# Nanobody recognition of a helical face on a bacteriocin immunity protein

A surface that mixes exposed hydrophobic side chains with charged ones poses a double problem: a binder must cover the former without stripping water from the latter and leaving them unpaired. The target here, a bacteriocin immunity protein from Ligilactobacillus, presented such a surface to a nanobody (VHH). All structures and binding changes reported are predictions of a computational model, not observations.

Target sequence: MEEKITENEIVRESYNFILDSSITDNERKAFINFKNSLGVGTEFSSALLDLSGDLRQIAVKNISKHVGLTPNVSEFYQKIVNYGQIKLNWARGLASYGMLF

Starting nanobody: DVQLVESGGGLVQAGGSLRLSCAASGFTFSDEISYWGRQAPGKGREWVSGIDYDGSFIYYASSVKGRFTISRDNAKNTLYLQMNNLKPEDTALYYCATIFVTDDEDDPIKEYWGQGTQVTVSS

Residues are numbered sequentially along each chain, not by an antibody scheme. Each round was made from, and compared with, the current lead.

## CDR2 and its neighbouring loops

Round 1 combined I33L and F57P. Modelled in complex with the target, the variant was seemingly a weaker binder than the starting design. Binder Ile33 (CDR1) had rested against target Ile32 and Lys35, and binder Phe57 (CDR2) against target Tyr15 and Lys35. The variant had no reliable pose. Proline removes an aromatic surface and restricts the backbone, but its effect could not be separated from the leucine's.

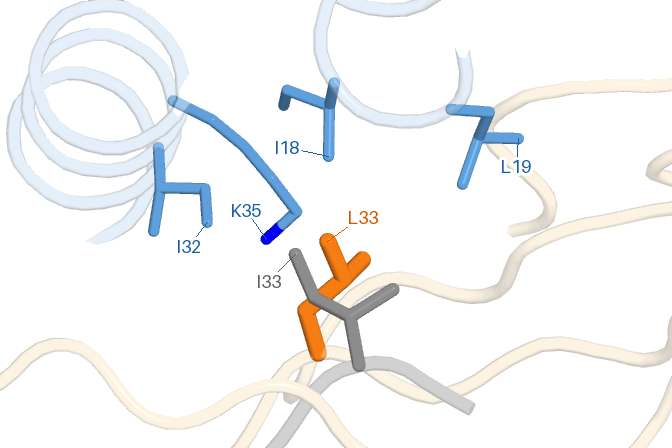
I33L near target Ile32 and Lys35, with the old side chain in gray, the new one in orange and target residues in blue. Only one of the repeated predictions is pictured each time, with dashes for its possible hydrogen bonds; the description keeps to bonds found in a majority of the models.

Round 2 introduced Y59A in CDR2, and the variant was expected to bind more tightly than the current lead. Tyr59 had contacted target Arg12 and hydrogen-bonded to Asn16, whereas alanine only grazed Asn16 and Leu19. Binder Phe57, however, gained contacts with target Ile18 and Leu19, suggesting that removing the bulky ring allowed better hydrophobic packing nearby. Y59A was carried forward.

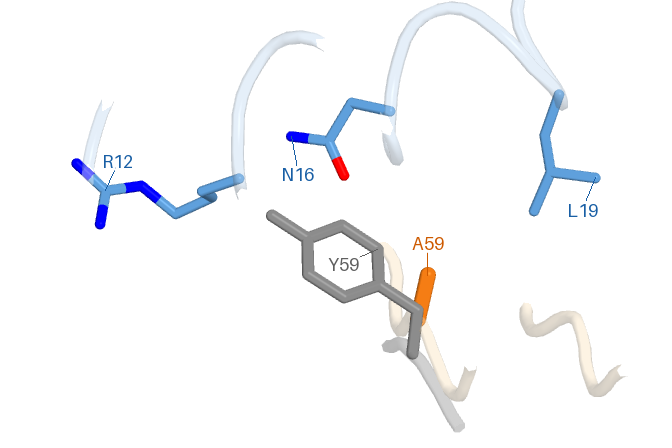
Y59A with target Arg12, Asn16 and Leu19.

Round 3 considered D52E with A59P, both in CDR2. Predicted affinity was sharply lowered. Binder Asp52 had formed a salt bridge with target Lys35, and Ala59 had made only glancing contacts. The variant could not be placed reliably; either the longer acid or the rigid proline may have been responsible.

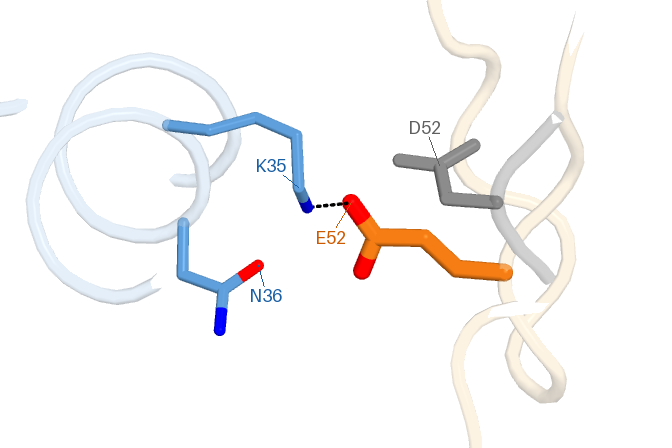
D52E with target Lys35 and Asn36.

For round 4, V101A with I109V in CDR3, the computed effect was unfavorable for binding. Binder Val101 had lain against target Lys29 and Ile32, and binder Ile109 against target Asp25, Arg28 and Lys29. No dependable complex emerged. Shortening both side chains plausibly left this patch poorly covered.

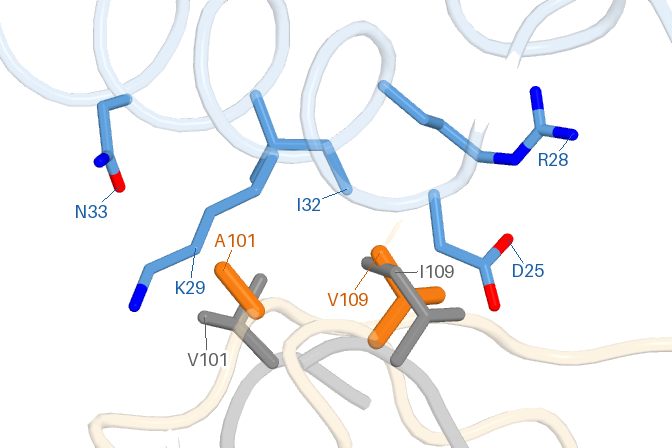
V101A and I109V with target Asp25, Arg28, Lys29 and Ile32.

Round 5 turned to G50A in CDR2, which was predicted to hurt binding. The new methyl group pressed on target Leu19, which glycine had scarcely reached, and binder Glu105 gained a salt bridge to target Lys61. However, binder Trp47 lost contact with target Asn16, as did Phe57 with target Ile18 and Leu19. The methyl may have acted as a wedge that displaced larger neighbours.

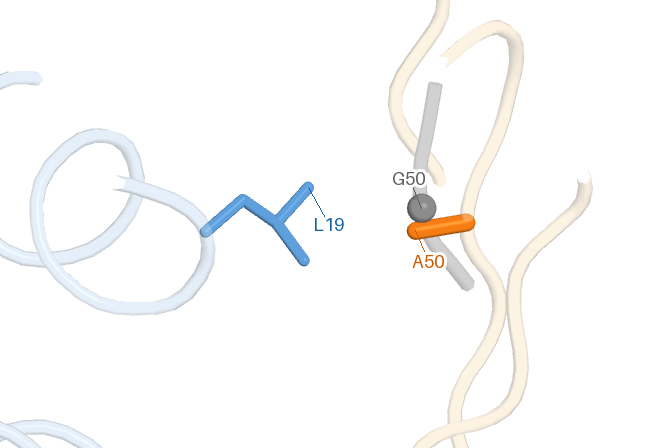
G50A with target Leu19.

Round 6 tested V101E. Were it adopted, the target was predicted to be held far more weakly. Valine's packing against target Lys29 and Ile32 gave way to an uncertain pose. Although a nearby lysine might seem to invite an acid, this position probably met its hydrocarbon stem, where a carboxylate would be costly to bury.

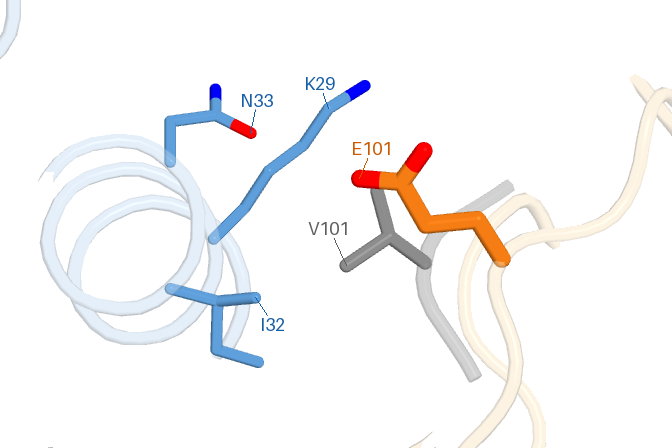
V101E laid onto the earlier design's pose, with target Lys29, Ile32 and Asn33.

## CDR1 and the surroundings of target Lys35

The I33D variant of round 7, modelled with the target, appeared a much stronger binder. Isoleucine had touched target Ile18, Ile32 and Lys35; aspartate instead formed a salt bridge with Lys35. The pose shifted, bringing binder Tyr35 against target Tyr15, Ile18 and Lys35, while binder Phe57 left target Tyr15, Ile18 and Leu19. Both the charge pair and the reseated tyrosine probably contributed. I33D joined Y59A in the current lead.

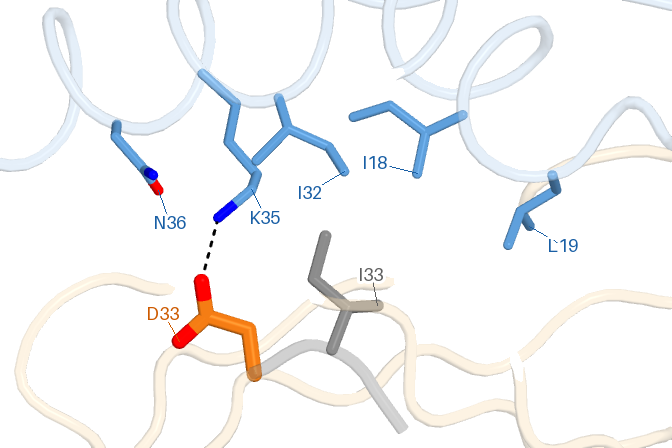
I33D with target Ile18, Ile32 and Lys35.

Round 8 made Y35D, and this variant was expected to bind far less tightly than the current lead. Binder Tyr35 had spanned target Tyr15, Ile18, Leu19 and Lys35, and without it no convincing pose was found. A small acid presumably could not replace a ring covering so much nonpolar surface.

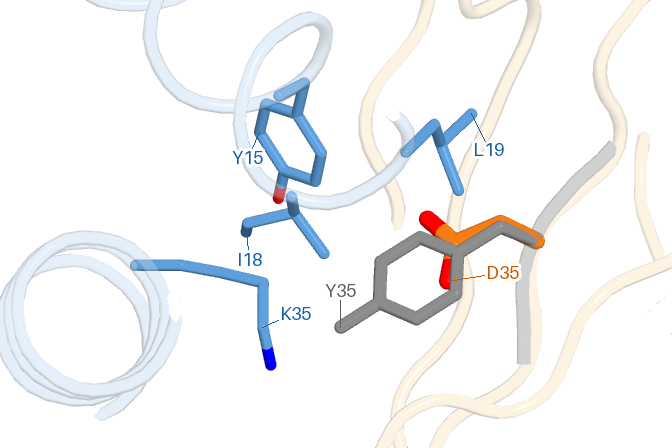
Y35D laid onto the earlier design's pose, with target Tyr15, Ile18, Leu19 and Lys35.

## The CDR3 face

Round 9 considered I99V. Predicted affinity was neither appreciably raised nor lowered. Valine kept contact with target Ile18 but lost Leu19, while binder Asp107 no longer sat near the like charge of target Asp25. These changes may have offset each other, and the substitution was not retained.

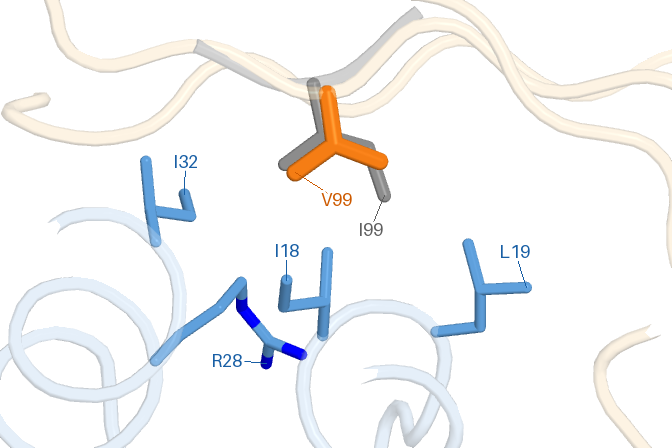
I99V with target Ile18, Leu19, Arg28 and Ile32.

For round 10, F100Y with I109V, the computed effect was roughly neutral. Neither aromatic residue at binder position 100 engaged the target consistently. Val109 preserved contacts with target Asp25 and Lys29 and added Arg28, and binder Tyr35 gained a hydrogen bond to target Lys35. Valine seemed tolerated here, but the added contacts brought no evident benefit, and the current lead stood.

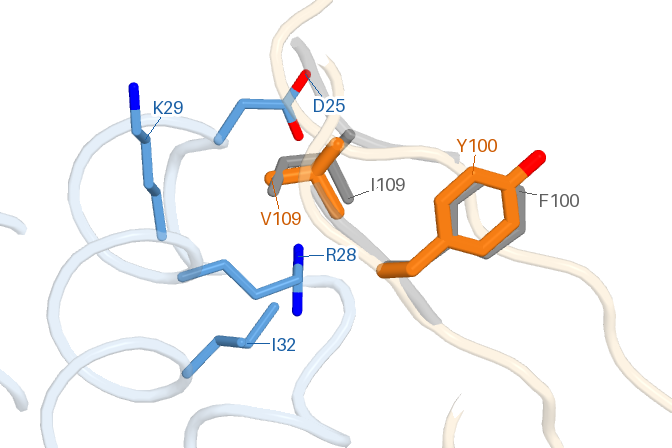
F100Y and I109V with target Asp25, Arg28 and Lys29.

Round 11 concerned I109L, which was predicted to hurt binding severely. Isoleucine had lain against target Asp25 and Lys29, whereas its isomer yielded no trustworthy pose. Because the two are similarly hydrophobic, shape probably mattered: isoleucine and valine branch at the beta carbon, and leucine one carbon further out.

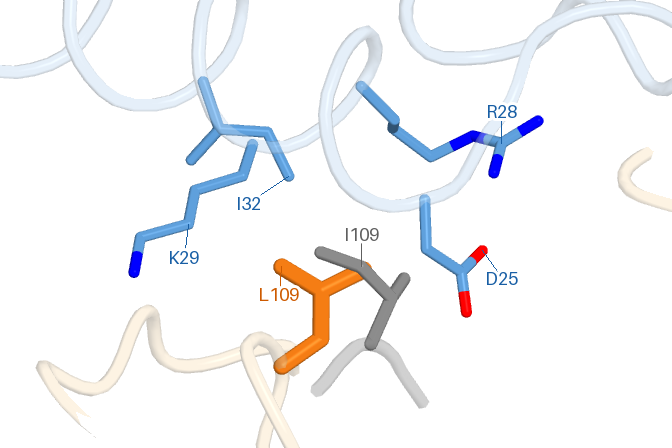
I109L with target Asp25, Arg28 and Lys29.

## The CDR2 and CDR3 flanks

Round 12 tested F57R. With it, the modelled hold on the target was far weaker. In the shifted pose, binder Phe57 had covered target Leu38 and Gly39. Arginine contacted Gly39 and Val40 and hydrogen-bonded to the Gly39 backbone. That bond apparently did not repay the loss of aromatic packing, and a positive charge near target Lys35 may have added a penalty.

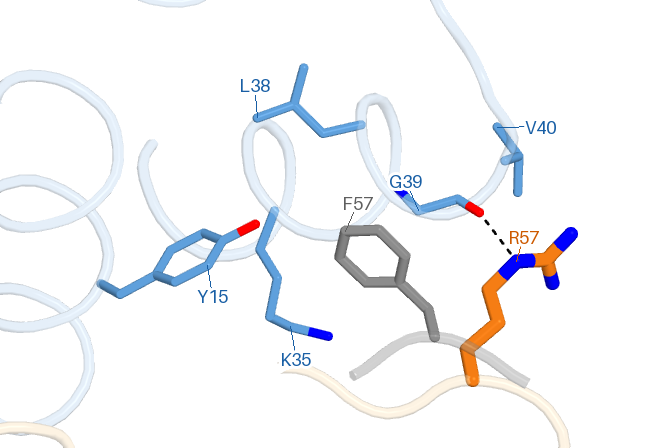
F57R with target Lys35, Leu38, Gly39 and Val40.

The I109N variant of round 13 was, as modelled, seemingly a much weaker binder. No reliable arrangement replaced isoleucine's contacts with target Asp25 and Lys29. Despite their charges, these residues probably offered their aliphatic portions, a poor match for a polar amide.

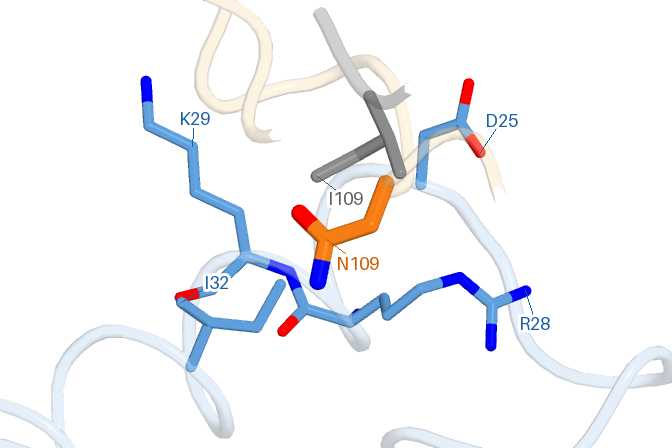
I109N laid onto the earlier design's pose, with target Asp25, Arg28 and Lys29.

Round 14 paired V101A with E111K in CDR3, and the variant was expected to bind far less tightly. Binder Val101 had contacted target Lys29 and Ile32, and binder Glu111 had formed a salt bridge with target Arg28, albeit near Asp25. The new pose was uncertain. Charge reversal opposite Arg28 was a plausible cause, as was reduced packing at position 101.

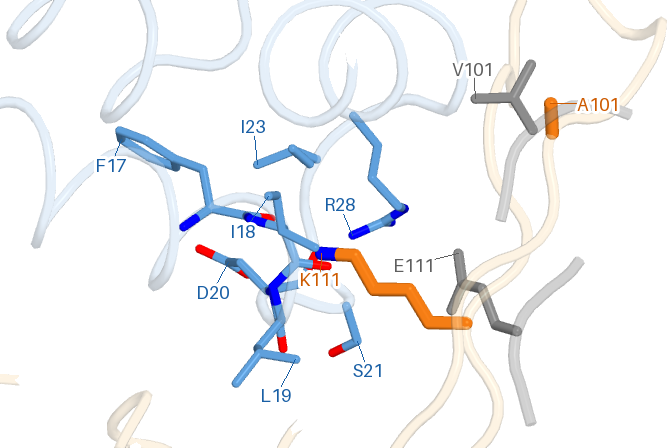
V101A and E111K laid onto the earlier design's pose, with target Ile18, Leu19, Ser21 and Arg28.

Round 15 considered F57Y with E111K. Predicted affinity was greatly lowered. The original residues had engaged target Leu38 and Gly39, and target Arg28, respectively, and the variant could not be positioned with confidence. The recurrence of E111K cast suspicion on it, but it was never tested alone.

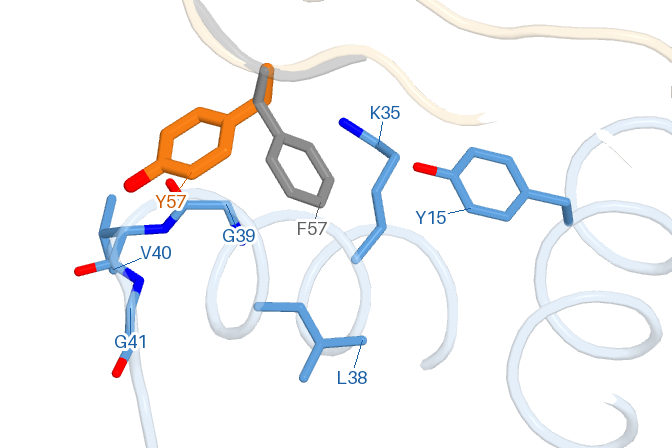
F57Y laid onto the earlier design's pose, with target Tyr15, Leu38 and Gly39.

For round 16, A59Q with V101I, the computed effect was favorable for binding. Gln59 touched target Tyr15, as alanine had, and Ile101 retained target Lys29 and Ile32. Binder Ile109 gained contact with target Arg28, while Glu111 moved clear of target Asp25 and stopped packing against Arg28 but kept the salt bridge. Fuller packing or reduced repulsion may have helped, although neither substitution could be credited alone. Both were retained.

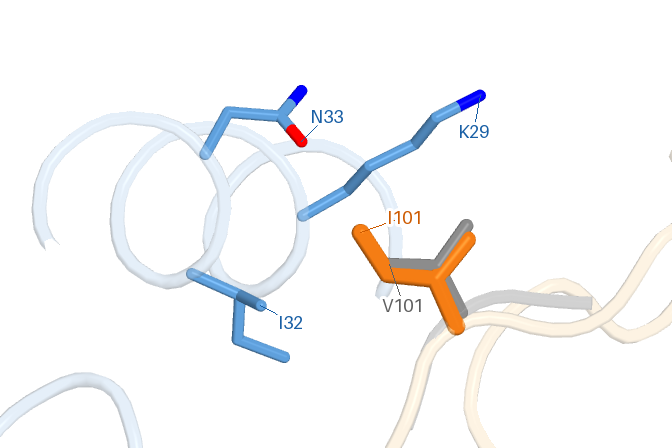
V101I with target Lys29, Ile32 and Asn33.

## The whole interface

The best design came from round 16 and carried I33D, Y59Q and V101I relative to the start. It was predicted to bind far better than the starting nanobody, with a confidently modelled interface.

Final nanobody: DVQLVESGGGLVQAGGSLRLSCAASGFTFSDEDSYWGRQAPGKGREWVSGIDYDGSFIQYASSVKGRFTISRDNAKNTLYLQMNNLKPEDTALYYCATIFITDDEDDPIKEYWGQGTQVTVSS

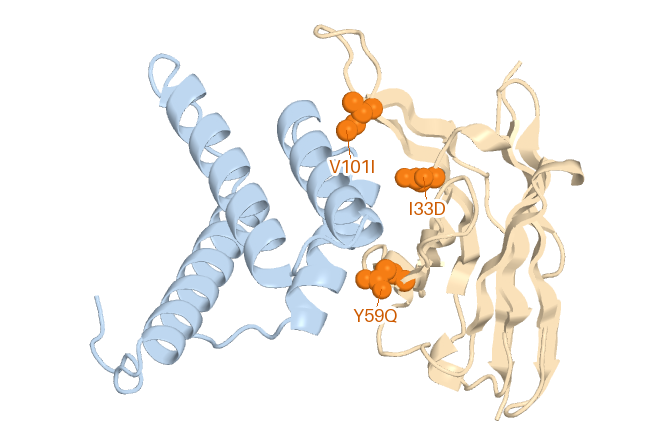
The final complex, with the target in pale blue, the binder in pale orange and side chains that differ from the start as orange spheres.

The predictions favored a hydrophobic centre flanked by salt bridges. Binder Tyr35, Ile99 and the framework residues Trp47 and Trp113 together covered target Tyr15, Ile18 and Leu19. Binder Asp33 and Asp52 paired with target Lys35 on one side, and Glu111 with target Arg28 on the other. Around these, the preferred binder residues were phenylalanine at 57, glycine at 50, alanine or glutamine rather than tyrosine at 59, and beta-branched hydrophobic side chains at 101 and 109, against target Lys29.

The predictions disfavored acids at binder positions 35 and 101, arginine at 57, alanine at 50, and leucine or asparagine at 109. Prolines in CDR2, alanine at 101 and lysine at 111 also appeared best avoided, although that evidence came only from paired substitutions.